# Sequence changes in a minibinder against Hin recombinase

The target was Hin recombinase from an unclassified Rhodococcus.

Target sequence: MATLEHPAPPPKTSRACPSCGHEPATRSEAAHQRADLAVSWLYLDSEVPGVIIARHHCRSCQPEEPAVDVACTVCGDGPILVGELAIGAATNSAPPEPVQRWLTEEGWQMEPTLLCPDHA

Starting binder sequence: QYPDYESIAELIRELIELLEYLIELEKEQEENGGSSGAMNADIITVRKSIRFIIMEIIAFIKQQ

In silico complex, binder last:
Amino acid sequence: MATLEHPAPPPKTSRACPSCGHEPATRSEAAHQRADLAVSWLYLDSEVPGVIIARHHCRSCQPEEPAVDVACTVCGDGPILVGELAIGAATNSAPPEPVQRWLTEEGWQMEPTLLCPDHA
Amino acid sequence: QYPDYESIAELIRELIELLEYLIELEKEQEENGGSSGAMNADIITVRKSIRFIIMEIIAFIKQQ
């Protein structure tokens, strides 16, 4: 079974994109992809009202639609909003309620300023 | 737990490549009038990736 992917954790966590299966061709591409995959992209679930789906994208499959940056005031880390969530955030100058719940459940502080779990 | 990097020099090369790419993206955005949503998403993503690599460098140093 020389053609089987190794079941060892490192190759899966460092190589293939979970959304599209892209495998990087070089060590440099693999390092860039690992960094890209650390970012959560937030979507509104099309089937369950008010539910957030978090996805991870490599450079080749990331959305090309308008996006809104959700960023910790201290470090800039945070998820990216797309689709209806991005439109709602831009229109109201505030994250939509489902995003606020997601952030709270993830340990973010919303008031008086937006802080990630590491800085809350 | 499993590092993809052989040395801190590899991480620094990756950081430099991301910074150069960010500069290129920002120049393209300026040339296009800053209007493309896809360009905006790319810039957001690359900035977050740069921060991730900086944290990997810090973690690598702390393991020493």
């Amino acid at each position: 079974m020389a053609t089987l992917e190794h079941p060892a954790p490192p190759p899966k966590t460092s190589r293939a994109c979970p959304s599209c299966g892209h495998e990087p061709a070089t060590r440099s591409e693999a390092a860039h992809q690992r960094a890209d995959l650390a970012v959560s992209w937030l979507y509104l679930d099309s089937e369950v009202p008010g539910v957030i789906i978090a996805r991870h994208h490599c450079r080749s499959c990331q959305p090309e639609e308008p996006a809104v940056d959700v960023a910790c005031t201290v470090c800039g880390d945070g998820p990216i909003l797309v689709g209806e969530l991005a439109i709602g955030a831009a229109t109201n100058s505030a994250p939509p309620e489902p995003v606020q719940r997601w952030l709270t459940e993830e340990g973010w502080q919303m008031e008086p300023t937006l802080l990630c779990p590491d800085h809350a | 737990q499993y590092p993809d990097y052989e040395s801190i020099a590899e991480l620094i090369r990756e950081l430099i490549e991301l910074l150069e790419y960010l500069i290129e993206l920002e120049k393209e955005q300026e040339e296009n009038g800053g209007s493309s949503g896809a360009m905006n998403a790319d810039i957001i993503t690359v900035r977050k990736s740069i921060r991730f690599i900086i944290m990997e460098i810090i973690a690598f140093i702390k393991q020493q």

All structures and mutation effects described here were computed by prediction rather than measured.

## 1. G37→F

With G37→F, in the binder's second helix, predicted affinity was higher. Glycine had made no steady contact, whereas phenylalanine lay against the target loop at E65 and P66. Aromatic rings pair well with proline, and this added surface probably explained the gain. The design became the parent sequence.

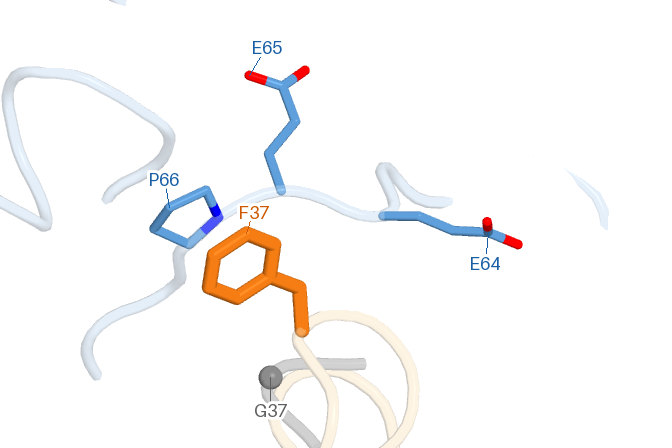
G37→F beside target E64, E65 and P66, with the old side chain in gray, the new one in orange and target residues in blue. These views use one predicted model apiece and draw its polar contacts as dashes; a bond that most other predictions lack is treated as absent in the text.

## 2. A41→V

The second-helix mutation A41→V ranked lower and was discarded. Alanine had only grazed target W41, Q62 and P63. Valine pressed against W41 and Q62, but binder E17, L18 and D42 lost contacts, suggesting that the extra bulk shifted the binder.

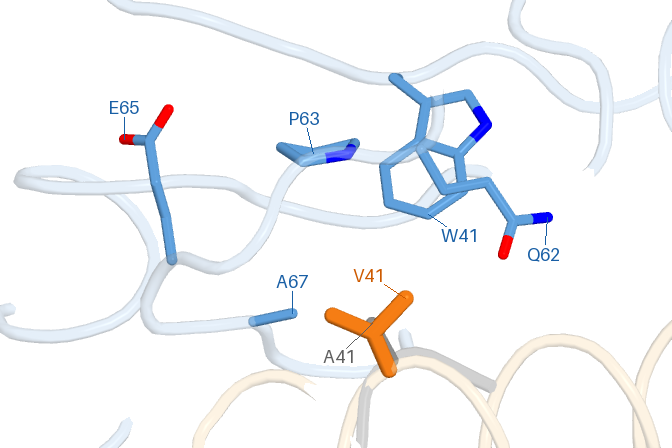
A41→V with target W41, Q62, P63, E65 and A67.

## 3. E10→I, E14→L, I44→L and M55→K

Together, E10→I, E14→L, I44→L and M55→K came out ahead in the prediction. In the first helix, I10 traded a salt bridge to target R27 for packing against R27 and S28, while L14 gave up hydrogen bonds but stayed against target A31 and H32. In the second, L44 kept isoleucine's contacts with target A67, V68, D69 and I80, and K55 formed a salt bridge to target D77 where methionine had had no steady partner. No single mutation could be credited, and all four entered the parent sequence.

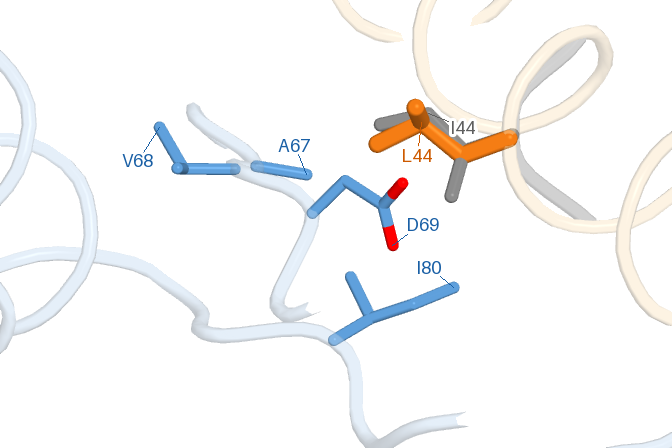
I44→L with target A67, V68, D69 and I80.

## 4. D4→Y

D4→Y, in the binder's N-terminal loop, was predicted to bind worse and was dropped. Aspartate had only brushed target R27, and tyrosine found no steady partner. Binder I10 also lost contact with target S28, but these small differences did not clearly explain the result.

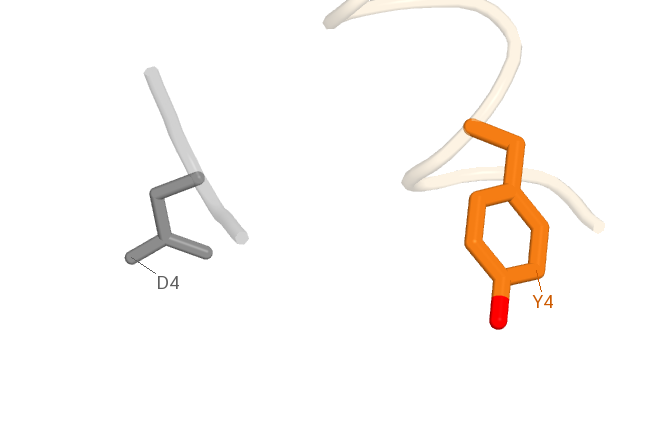
D4→Y, with the old binder laid onto the new pose and no target residue close enough to draw.

## 5. L11→A, D42→E, R51→Q and K55→E

Combining L11→A, D42→E, R51→Q and K55→E left predicted affinity about the same, so the parent sequence stood. Position 11 lost a marginal contact with target A31, and Q51 preserved arginine's hydrogen bond to the target C75 backbone. Positions 42 and 55 lost their salt bridges to target R59 and D77, respectively. Neither ion pair therefore seemed essential, although compensation among the mutations remained possible.

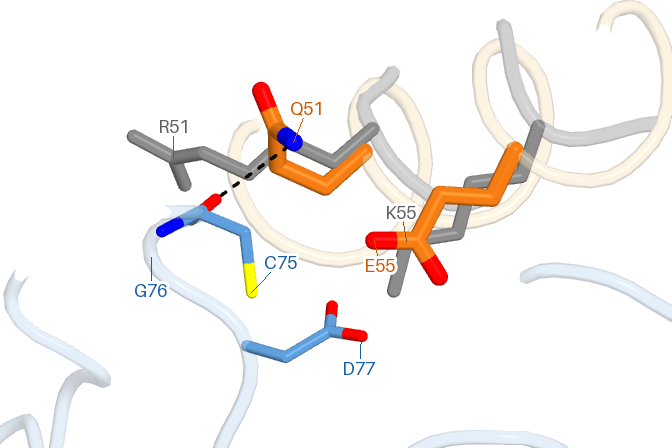
R51→Q and K55→E with target C75, G76 and D77.

## 6. P3→D

P3→D ranked level with the parent sequence and was not kept. Neither proline nor aspartate made steady contact with the target from this position in the N-terminal loop.

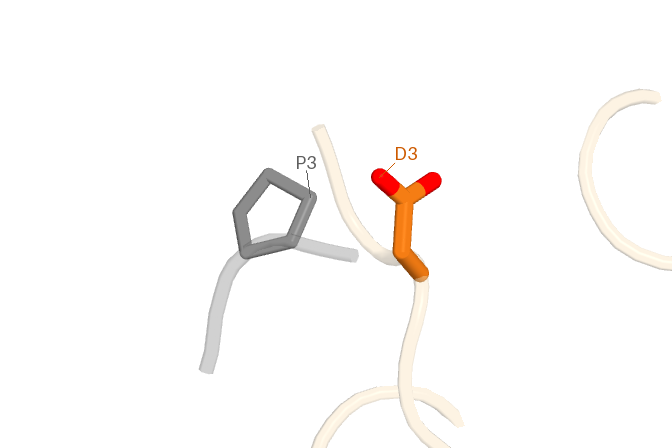
P3→D, with the old binder overlaid on the new pose and no target residue near enough to show.

## 7. S7→E

The first-helix mutation S7→E made no appreciable difference to the prediction and was set aside. Serine had had no steady partner, whereas glutamate formed salt bridges with target R27 and R34. Such pairs may repay little more than the cost of removing water from their charges.

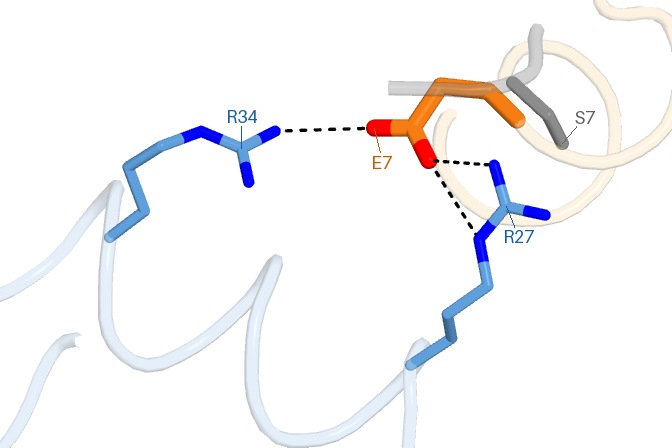
S7→E with target R27 and R34.

## 8. I53→K

I53→K brought a predicted loss and was rejected. Isoleucine, in the second helix, had rested on target A35, whereas lysine put a positive charge near target R34. Binder I10 and L14 also lost contacts with the same target helix. Lysine plausibly suited this surface poorly, being repelled by the arginine and a weak partner for the alanine.

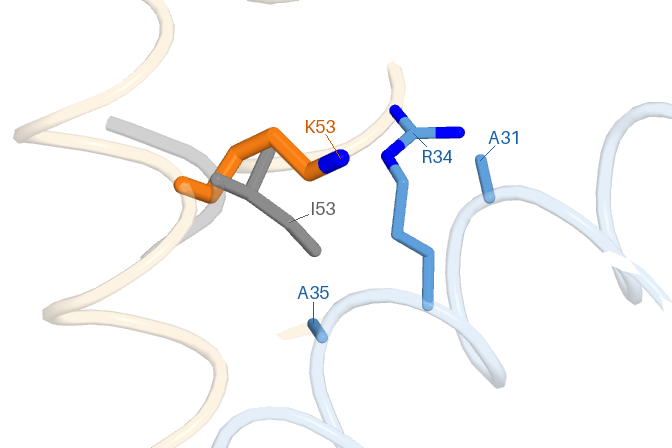
I53→K with target A31, R34 and A35.

## 9. R13→I, A41→L, F52→H and E56→R

The design carrying R13→I, A41→L, F52→H and E56→R came out behind in the prediction and was not retained. Position 13 stayed clear of the target, and L41, like alanine, touched target W41. H52 kept phenylalanine's contacts with target A35 and A38 and hydrogen-bonded to D77, but no longer lay against R34. R56 reached the target A31 backbone, yet replaced a salt bridge to R34 with a like-charge encounter. That repulsion was a plausible cause, though it was not isolated.

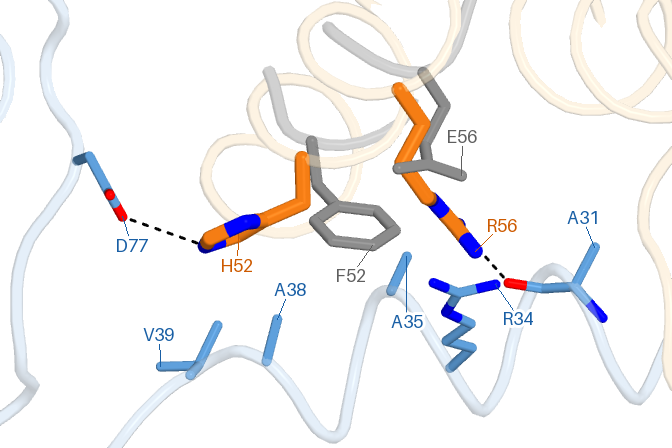
F52→H and E56→R with target A31, R34, A35, A38, V39 and D77.

## 10. R13→K

Predicted affinity was essentially unchanged by R13→K, and the parent sequence kept arginine. The exchange conserved the charge at a first-helix position where neither residue steadily touched the target.

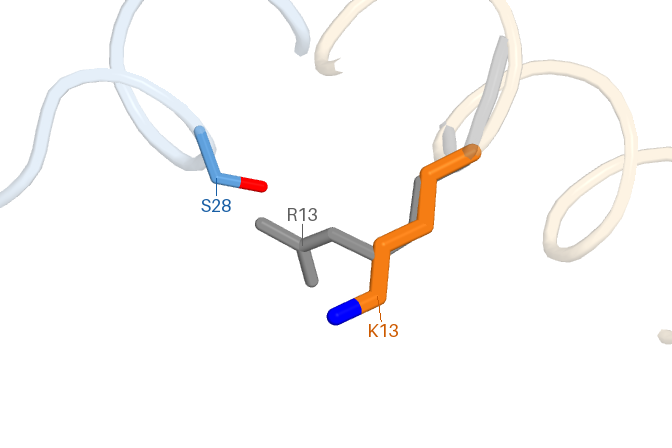
R13→K with target S28.

## 11. Y2→D

Y2→D was likewise neutral in the prediction and was not adopted. Neither side chain engaged the target from this loop position, and a salt bridge that appeared between binder D4 and target R27 brought no evident benefit.

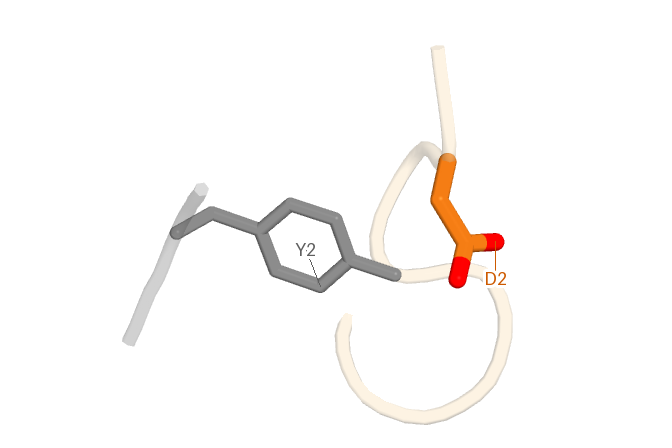
Y2→D, with the old binder superimposed on the new pose and no target residue within drawing range.

## 12. T45→N, I53→K and E56→R

The second-helix mutations T45→N, I53→K and E56→R together produced a large predicted loss and were discarded. N45 preserved threonine's hydrogen bond to target Q62 and added packing against W41 and Q62. K53 barely reached target A35, on which isoleucine had rested, and R56 again faced target R34 in place of a salt bridge. Adding two positive side chains near this arginine probably hurt, although a contribution from N45 could not be excluded.

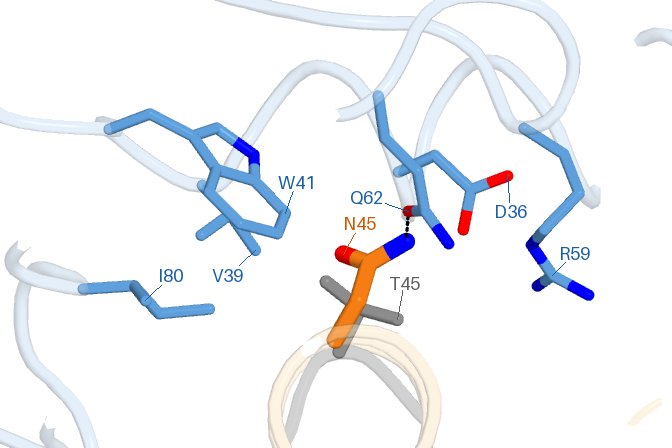
T45→N with target D36, V39, W41, R59, Q62 and I80.

## 13. T45→A

On its own, T45→A was predicted to bind better. Alanine gave up the hydrogen bond to target Q62 and settled against target W41. Binder D42 also lost its bond to Q62, while binder Y21 and S49 gained hydrogen bonds to target R59 and the A35 backbone, respectively. A small, helix-favoring residue may have let the second helix sit more snugly. This design became the parent sequence.

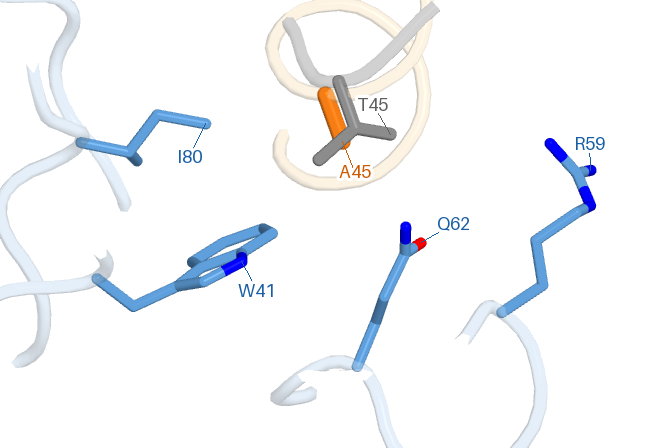
T45→A with target W41, R59, Q62 and I80.

## 14. I10→L, L44→W and K48→L

With I10→L, L44→W and K48→L, predicted affinity was far lower, and the design was abandoned. No reliable pose emerged, so its contacts could not be described. In the parent sequence, I10 had touched target R27, and L44 had lain against target A67, V68, D69 and I80. K48 had packed against target V39, G78 and I80, paired with D69 and hydrogen-bonded to the backbone of V70, G76 and G78. Leucine could supply none of those polar bonds, and tryptophan may have crowded the neighboring site, but the individual effects were not separated.

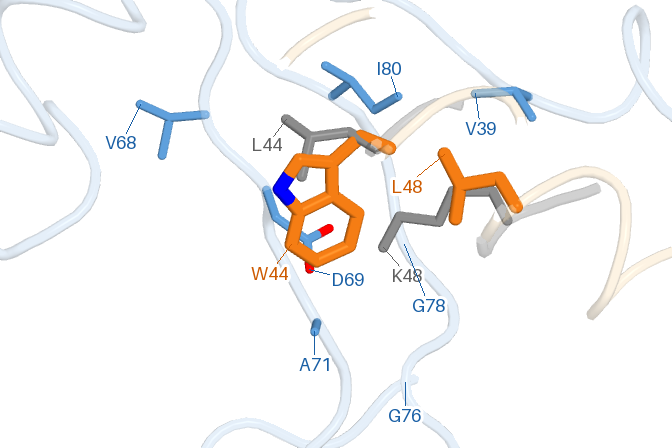
K48→L and L44→W, laid onto the earlier design's pose, with target V39, V68, D69, A71, G76, G78 and I80.

## 15. S7→E

Applied to the current parent sequence, S7→E again ranked about the same and was left out. Glutamate replaced a hydrogen bond that serine now made to target R27 with salt bridges to R27 and R34. Binder Y21 and S49 meanwhile lost hydrogen bonds to target R59 and D36, respectively.

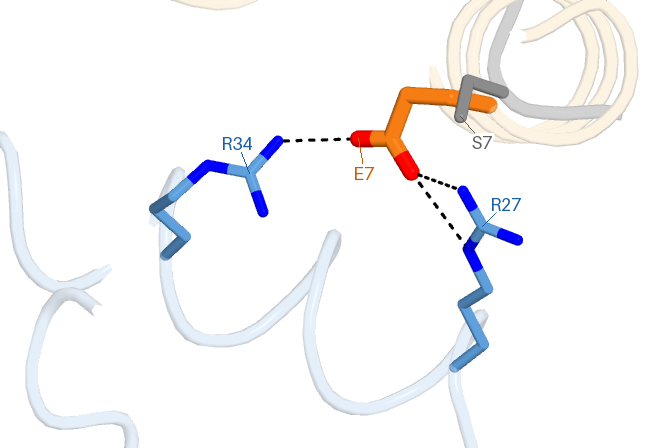
S7→E near target R27 and R34.

## 16. P3→D

Repeating P3→D gave neither a predicted gain nor a loss, and proline stayed. As before, this loop position had no steady target contact with either residue.

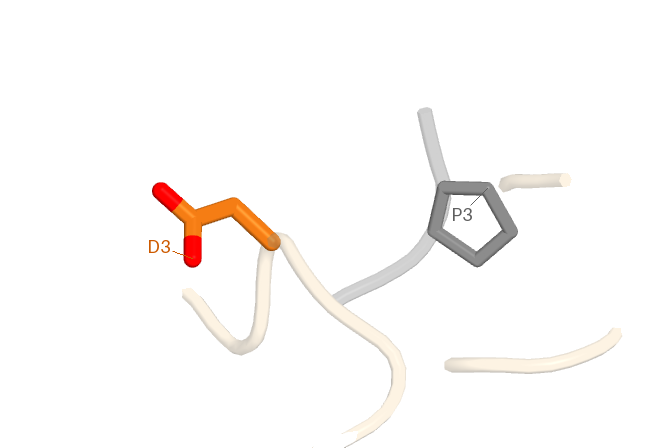
P3→D, with the old binder placed on the new pose and no target residue close enough to appear.

## 17. M39→V, D42→A and I53→T

The design with M39→V, D42→A and I53→T, all in the second helix, ranked higher and became the parent sequence. Binder position 39 had no steady contact before or after. A42 gave up the salt bridge to target R59 and only skimmed Q62, while T53 touched target A35 more lightly than isoleucine had. Several hydrogen bonds disappeared elsewhere, so the contacts did not explain the predicted gain.

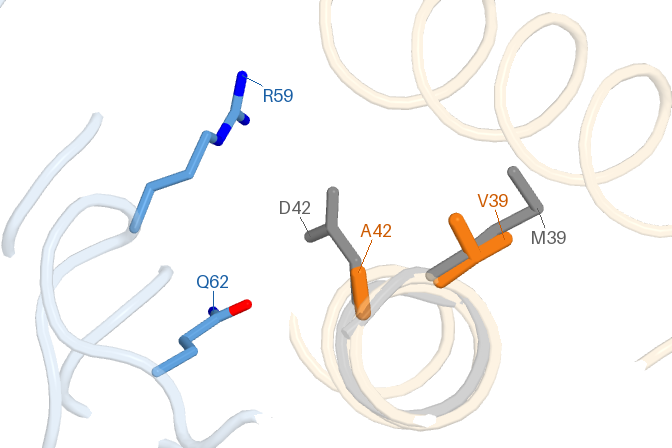
D42→A and M39→V with target R59 and Q62.

## 18. D4→K

D4→K left predicted affinity roughly where it was and was not carried forward. The loop residue lost its salt bridge to target R27, and binder S7 lost its hydrogen bond to that arginine, while binder E17 and S49 gained bonds to target H32 and D36. An acid at position 4 thus seemed dispensable, and its removal was unlikely to explain the earlier result with tyrosine.

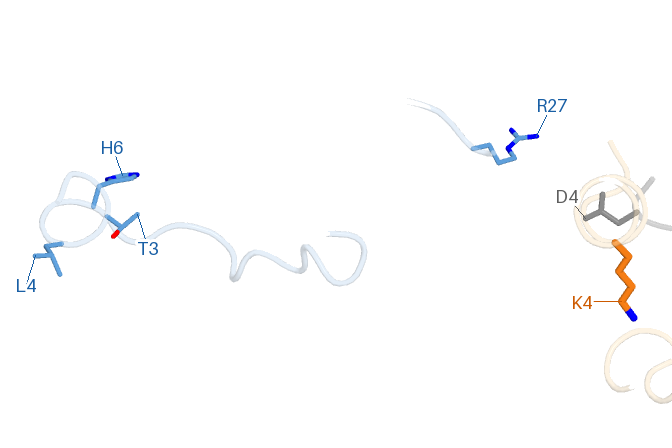
D4→K with target T3, L4, H6 and R27.

## What the predictions favored

Design 17 was the best overall, ranking far above the start with a confidently predicted interface. It carried E10→I, E14→L, G37→F, M39→V, D42→A, I44→L, T45→A, I53→T and M55→K.

Final binder sequence: QYPDYESIAILIRLLIELLEYLIELEKEQEENGGSSFAVNAAILAVRKSIRFTIKEIIAFIKQQ

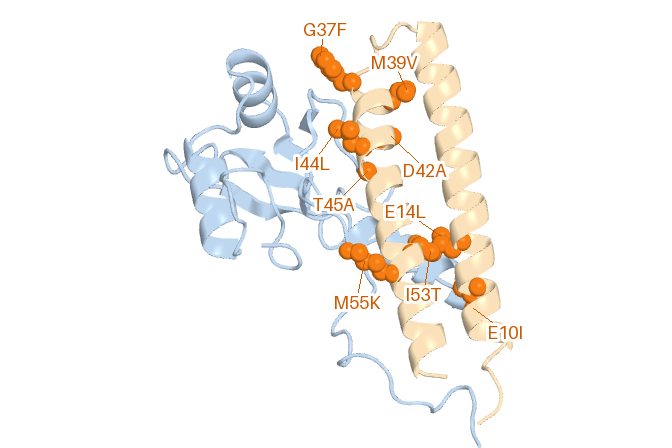
The whole final complex, with the target in pale blue, the binder in pale orange and side chains that differ from the start as orange spheres.

The binder's second helix carried most of the modelled interface. Single mutations supported an aromatic ring at position 37, against target E65 and P66, and alanines at 41 and 45, beside target W41. Every improved design also kept an aliphatic residue at 44 against the target strands, K48 bound to target D69 and nearby backbone, F52 over target A35 and A38, and E56 paired with target R34. In the first helix, nonpolar residues at 10 and 14 suited the target surface at R27, A31 and H32. These latter preferences rested on combined mutations and were less certain.

Additional salt bridges at binder position 7 offered no predicted advantage, those at 4, 42 and 55 appeared expendable, and positions 2, 3 and 13 tolerated the single changes tried. The predictions argued against tyrosine at 4, extra bulk at 41, positive charge at 53 or 56 near target R34, and the combination of a large ring at 44 with loss of the lysine at 48.